# Reviewing a minibinder against a WbuC-family cupin

The starting design was a 65-residue minibinder set against a WbuC-family cupin fold metalloprotein from Bacteroidota. All structures and changes in binding were computed from predicted interfaces, not measured.

Target: MIKIDKQFTDKYIHLASSSERKRTNYNFHKEMSDTLQRMLNILNKNTYVQAHKHENPDKREVFIILTGKVLVVEFDDLGEITEHIILDRELGNYGCEIAPGTWHTIICMENNSVLYELKDGPYVVETDKQFAPWTPTEGDEGCDDFNKSIVGKIMNEV

Starting binder: KMDIQDLLANNGKTVSHFKTAEEFQEYLEELLESEDEESREDAEEFVANVPDFDRKAYFEYQRGI

Structure prediction before any mutation:
């Protein structure tokens, strides 16, 4: 049994904080061939996740919040926001399921946030993700502004 | 049994501490020569169970979403 408790998550929060990216995964699946991927995502406010979808092969994806605050956003093919949820246990928003072929991203709203993620395997780098063409690529200057724009749209619509 | 993530965590690191798979491989070589018996034995077990091409693929995958 691997216990996913505060001691476990605090360990990886600490390790992520000492890295240049201020993020890390922890994968419970040991091989890329595993058909059930289970992982932690440790995120900070400067983390950028380019909007993407899982299609051909189709992959189911689930996010559950363990600690912190993470915005999950879905888009249509034109890049317009179609759905969102602010994952936060204090708000009673515990998780979401992402249908295959749905454009989505995650935006960390609170440092040291931890998601539990499930996704269909196997992992093949060439086919795992299709990146949304209307979004900046990781490392581009526009990444932070893109995330701020999405958060601003969502927070002002409430 | 032995996992790249467990090996790195036992030594205070994650894959996010490395910019490239080559930097990770250099660190792994340092662990294989470590005076710390536990770190050296863990590194030896990892390289025995994970072929070189799989180490690069694991590194790239472990960098996350």
């Amino acid at each position: 049994m691997i216990k996913i408790d505060k001691q476990f998550t605090d360990k990886y929060i600490h390790l992520a904080s000492s890295s240049e990216r201020k993020r890390t995964n922890y994968n419970f699946h040991k091989e890329m061939s595993d058909t059930l991927q289970r992982m932690l995502n440790i995120l900070n406010k400067n983390t950028y996740v380019q909007a993407h979808k899982h299609e051909n092969p189709d992959k189911r994806e689930v996010f559950i919040i363990l600690t912190g605050k993470v915005l999950v956003v879905e888009f249509d093919d034109l890049g317009e926001i179609t759905e969102h949820i602010i994952l936060d246990r204090e708000l009673g928003n515990y998780g979401c399921e992402i249908a295959p072929g749905t454009w989505h991203t995650i935006i960390c709203m609170e440092n040291n946030s931890v998601l539990y993620e499930l996704k269909d395997g196997p992992y093949v780098v060439e086919t795992d993700k299709q990146f949304a063409p209307w979004t900046p690529t990781e490392g581009d200057e526009g990444c932070d502004d893109f995330n701020k724009s999405i958060v601003g749209k969502i927070m002002n619509e409430v | 049994k032995m996992d790249i993530q467990d090996l790195l965590a036992n030594n205070g690191k994650t894959v996010s501490h490395f910019k490239t798979a080559e930097e990770f491989q250099e660190y792994l070589e340092e662990l294989l020569e470590s005076e710390d018996e536990e770190s050296r034995e863990d590194a030896e077990e990892f390289v025995a169970n994970v072929p070189d091409f799989d180490r690069k693929a694991y590194f790239e995958y472990q960098r996350g979403i």

Near the binder's N-terminus, Asp3 formed a salt bridge with target Lys30, and Gln5 hydrogen-bonded to the backbone of target Asn27. A binder loop carrying Thr14, Ser16 and His17 lay along target Leu15, Ser18, Arg23 and Thr24. The binder's fourth helix met target His29, Met32 and Tyr123, and its tail ended with Ile65 against target Val49 and Lys129.

## Q5A and S16Q

Predicted affinity decreased with Q5A and S16Q. Binder Gln5 and Ser16 had hydrogen-bonded to the target backbone at Asn27 and Arg23. Alanine has no polar side chain and glutamine is much longer than serine, so either swap may explain why this variant could not be placed reliably.

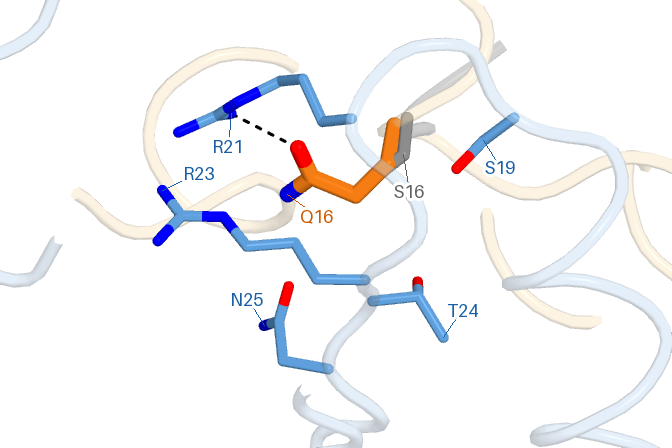
S16Q near target Arg23 and Thr24, with the old side chain gray, the new one orange and target residues blue. The close-ups each come from a single predicted structure, whose polar contacts are dashed; the text goes by what most predictions agree on, which may be fewer bonds.

## T14Y, R63W and I65W

The modelled interface deteriorated under T14Y, R63W and I65W. Large aromatics replaced binder Thr14, which had hydrogen-bonded to target Thr24, and two tail residues. Crowding was plausible, but the pose was too uncertain to show it.

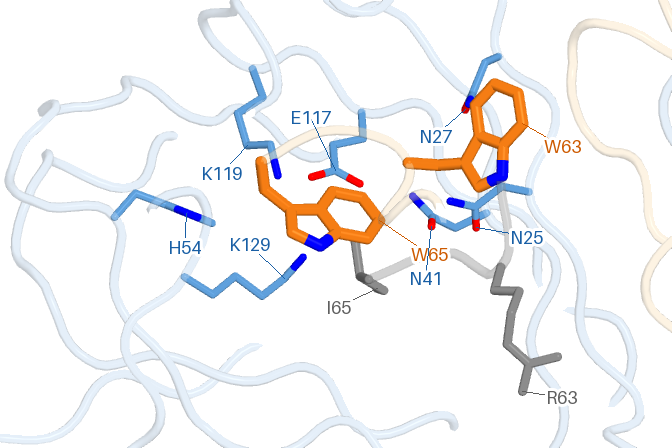
I65W and R63W laid onto the earlier pose, near target Asn41, Glu117 and Lys129.

## Y58L and I65V

Y58L with I65V left predicted affinity about the same. Binder Tyr58 had only grazed the target, and leucine made no lasting contact. Val65 gave up isoleucine's contacts but hydrogen-bonded through its backbone to target Lys129, perhaps compensating.

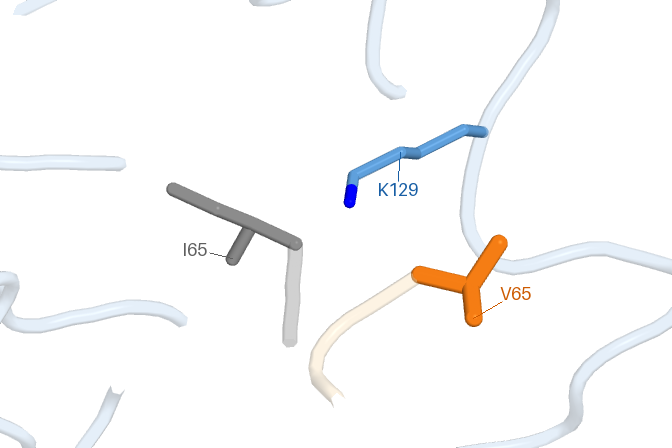
I65V beside target Lys129, with the old binder laid onto the new pose.

## G64S and I65K

The modelled interface held level with G64S and I65K. Binder Ser64 merely brushed target Tyr123. Lys65 rested against target Asn25 and Met39, though repulsion from nearby target Lys119 may have offset that packing.

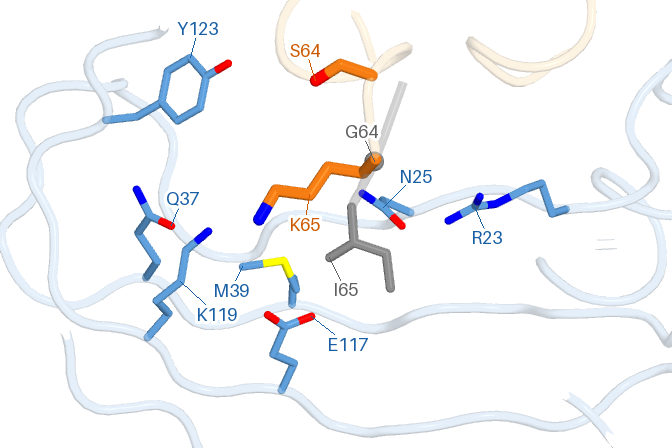
I65K and G64S among target Asn25, Met39, Lys119 and Tyr123.

## K13F, S16R and Y61N

With K13F, S16R and Y61N, predicted affinity decreased, and no dependable pose emerged. Binder Lys13 had been peripheral, but Ser16 had bonded to target Arg23, and Tyr61 had met target His29 and Tyr123. Losing the small hydroxyl or the ring could have been responsible.

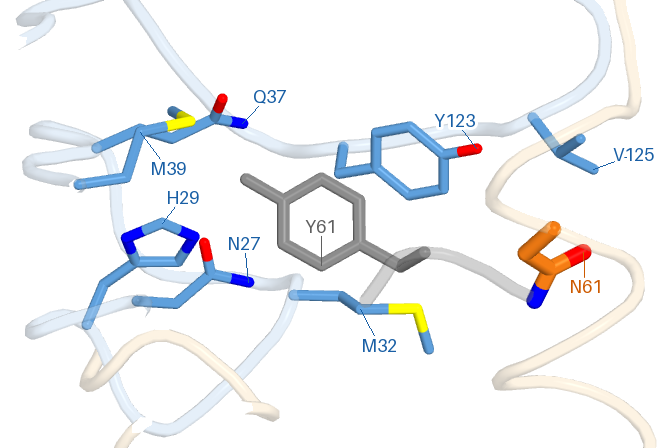
Y61N laid onto the earlier pose, near target His29 and Tyr123.

## D3Q and Y58H

D3Q and Y58H made little difference to predicted affinity. Binder Gln3 stayed against target Lys30 without the salt bridge, while His58 settled on target Met32. Binder Thr14 also lost its hydrogen bond, so either these bonds mattered little or the new packing balanced them.

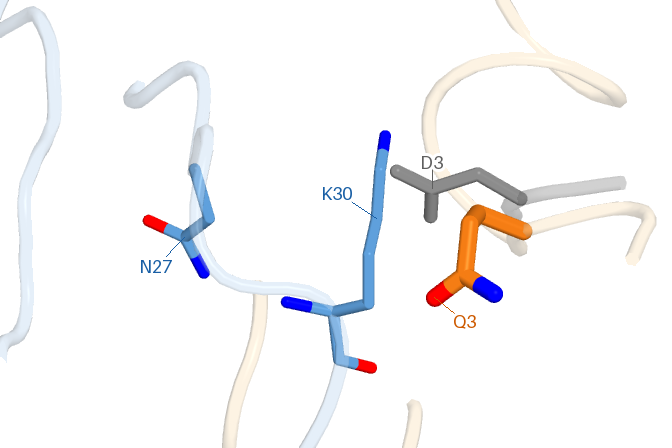
D3Q beside target Asn27 and Lys30.

## D6Y, K13L and A57E

Combining D6Y, K13L and A57E made the modelled interface deteriorate. Binder Asp6 and Lys13 had hardly reached the target, whereas Ala57 had sat against target Met32. A charge may have suited that greasy neighbour poorly, though the uncertain pose left this untested.

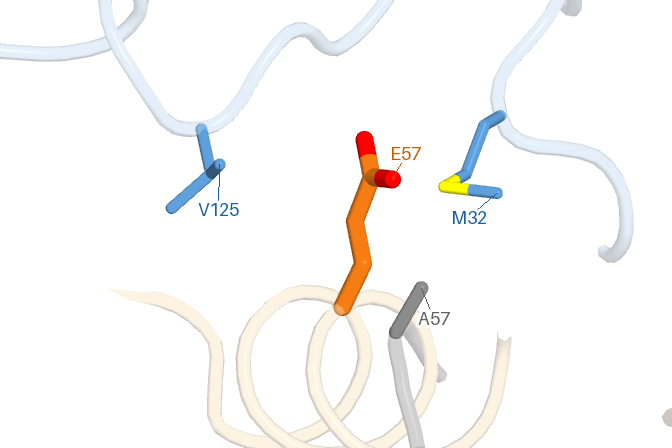
A57E near target Met32 and Val125.

## E60F, R63E and G64S

Predicted affinity increased with E60F, R63E and G64S, and this variant became the best design so far. Binder Arg63 had faced the like charge of target Arg21, and glutamate turned that repulsion into a salt bridge. Binder Ser64 hydrogen-bonded to target Asn41, and the backbone at both positions bonded to target Lys129. Binder Ile65 shifted toward target Asn41 and His52, while Phe60 had no steady partner.

The charge reversal was an appealing explanation, especially since G64S had appeared in a neutral variant, but no swap was isolated.

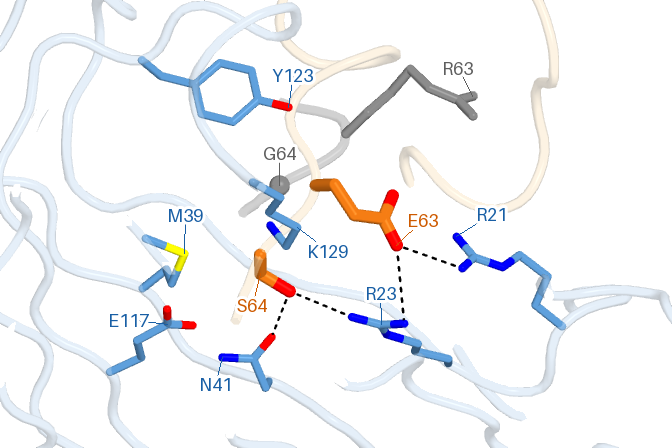
R63E and G64S near target Arg21, Asn41 and Lys129, with the old binder laid onto the new pose.

## K13H, T14A and Q62M

K13H, T14A and Q62M decreased predicted affinity. Binder His13 remained marginal, and Met62 leaned on target Asn27. Ala14 kept target Leu15 but lost threonine's packing and hydrogen bond with target Thr24. That may have contributed, as may binder Ile65 losing target His52 and Phe63.

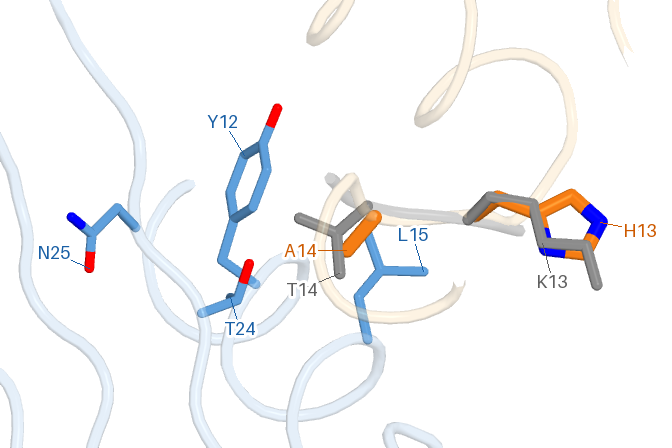
T14A and K13H near target Tyr12, Leu15 and Thr24.

## Y61F

The modelled interface improved with Y61F alone, which was carried forward. Binder Tyr61 had by then only skimmed target Tyr123 and Val125. After the swap, the backbones of binder Phe61 and Glu63 hydrogen-bonded to target Asn25. Removing the hydroxyl probably let this segment seat more closely.

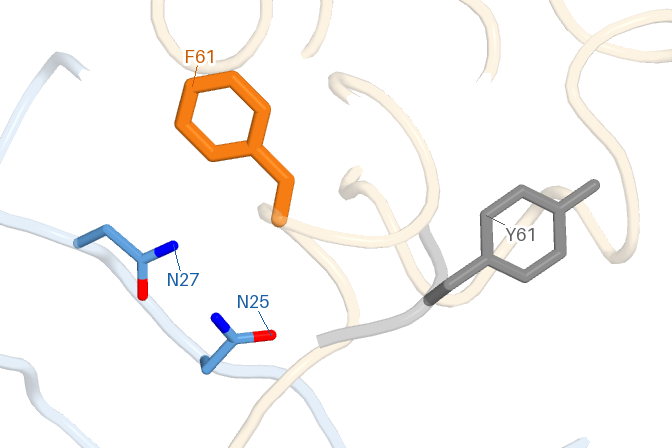
Y61F near target Asn25 and Asn27, with the old binder laid onto the new pose.

## Y58F and I65L

Y58F and I65L increased predicted affinity, and both were kept. Binder position 58 stayed clear of the target. Leu65 occupied the same pocket as isoleucine, among target Asn41, Val49, Phe63 and Ile106. Its backbone kept target Glu117 and traded His52 and His54 for Lys119 and Lys129, while binder Glu63 gained a hydrogen bond to target Tyr123. Leucine's different branching may have positioned the tail better.

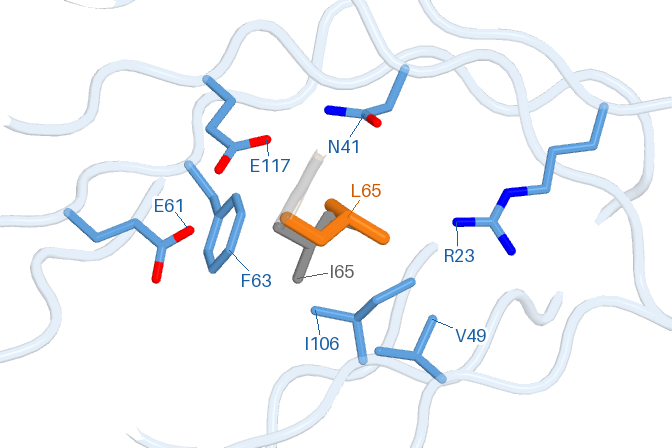
I65L among target Asn41, Val49, Phe63 and Ile106.

## Q5F and S16L

Predicted affinity decreased sharply with Q5F and S16L, and the binder's placement became doubtful. Neither greasy side chain could reproduce the hydrogen bonds that binder Gln5 and Ser16 had made to the target backbone. These positions again changed together, so their costs could not be separated.

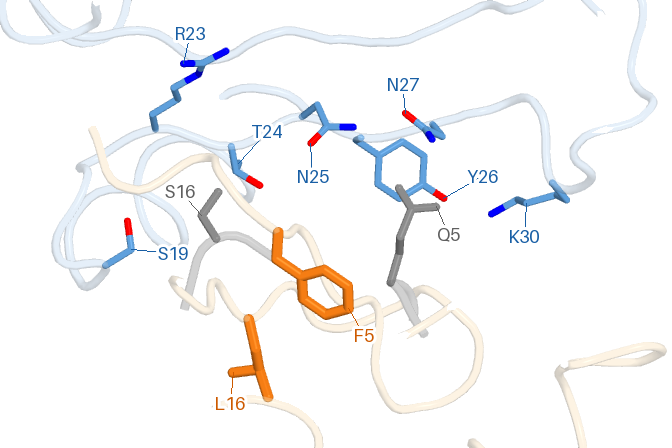
Q5F and S16L laid onto the earlier pose, near target Arg23, Thr24, Tyr26 and Asn27.

## A9E, H17D and L65I

Under A9E, H17D and L65I, the modelled interface deteriorated greatly, leaving no trustworthy pose. Binder Ala9 had lightly touched target Tyr12 and Leu15, and His17 had bonded to target Ser18 and Ser19. Isoleucine had already fitted at binder position 65, making the new acidic residues likelier causes.

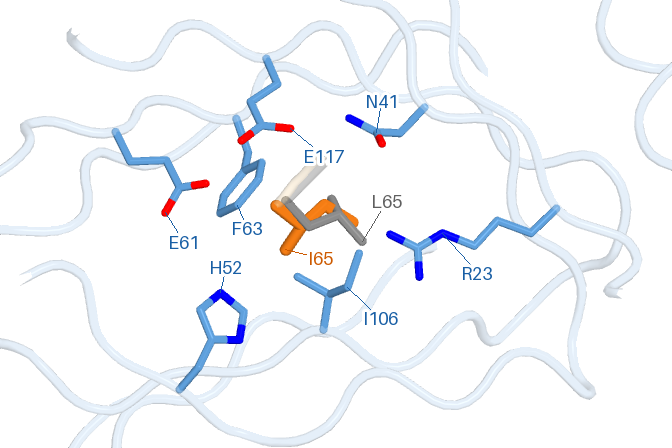
L65I near target Asn41, Phe63 and Ile106.

## H17Q and F60L

H17Q with F60L brought a large decrease in predicted affinity. Binder Phe60 had by now settled against the target's His29 to Met32 loop and Tyr123, and leucine failed to reach His29 and Lys30. Binder Gln17 kept the hydrogen bond to target Ser18 but lost the one to Ser19's backbone. The binder's Lys19 also lost its salt bridge with target Glu20. Removing either ring could have mattered.

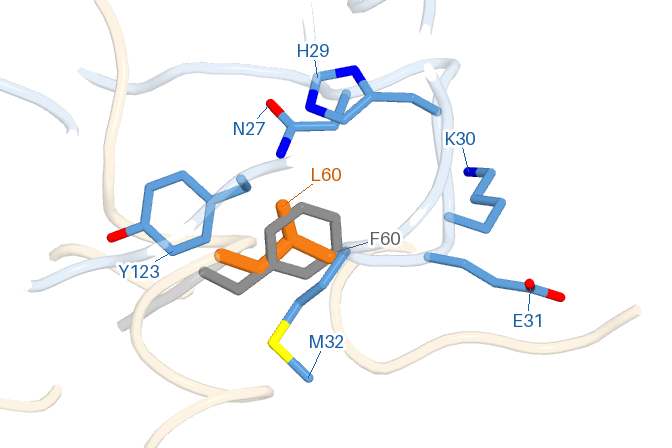
F60L beside target His29, Lys30, Met32 and Tyr123.

## V50N, F59L and Q62Y

The modelled interface improved with V50N, F59L and Q62Y, giving a new best design so far. Binder Asn50 made no steady contact, and Leu59 rested on target Val125. Binder Gln62 had scarcely met the target, but Tyr62 lay against target Arg21 and bonded to it through both side chain and backbone. Aromatic rings suit arginine's flat, charged group, which may have helped outweigh several contacts lost by binder Glu63.

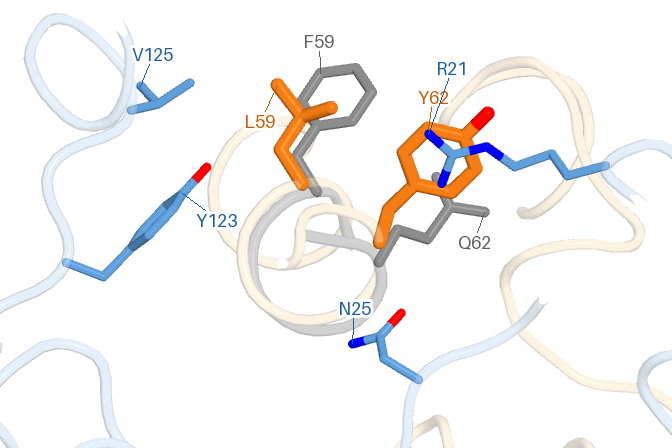
Q62Y and F59L near target Arg21 and Val125.

## F60Y

F60Y alone greatly decreased predicted affinity. Binder Tyr60 kept most of phenylalanine's packing, lost target Lys30, and added hydrogen bonds to target His29 and Glu31. The contacts did not explain so large a loss, though burying a hydroxyl may have cost more than those bonds returned.

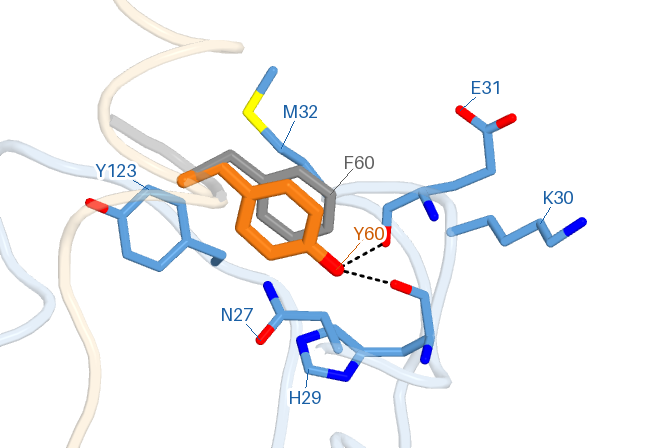
F60Y beside target His29, Lys30, Glu31 and Met32.

## The final design and what the target wants

The best design overall was the V50N, F59L and Q62Y variant, which also carried Y58F, E60F, Y61F, R63E, G64S and I65L. Its modelled interface was confident and far better than the start.

Final binder: KMDIQDLLANNGKTVSHFKTAEEFQEYLEELLESEDEESREDAEEFVANNPDFDRKAFLFFYESL

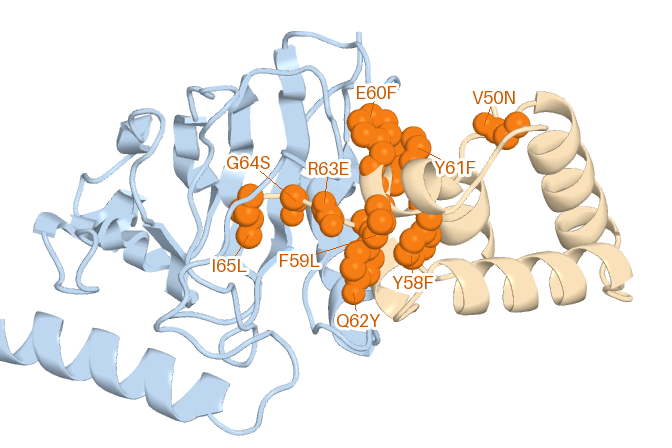
The final complex, with the target pale blue, the binder pale orange and changed side chains as orange spheres.

The predictions favored an interface carried by the binder's fourth helix and tail. The clearest preferences, each isolated by a single swap, were phenylalanine over tyrosine at binder position 60, against the target's His29 to Met32 loop, and at 61, beside target Asn25 and Asn27.

With less certainty, they favored binder Leu59 on target Val125, Tyr62 on target Arg21, an acid rather than arginine at 63, and a small polar Ser64 near target Asn41. Binder Leu65 suited the hydrophobic pocket of target Val49, Phe63 and Ile106, with its backbone bonding to nearby charged residues.

The predictions also favored keeping binder Gln5, Thr14, Ser16 and His17 as polar anchors, although these were only changed alongside other swaps. They argued against bulk at binder position 16, several large aromatics at once, and adding a hydroxyl at 60 merely to gain hydrogen bonds.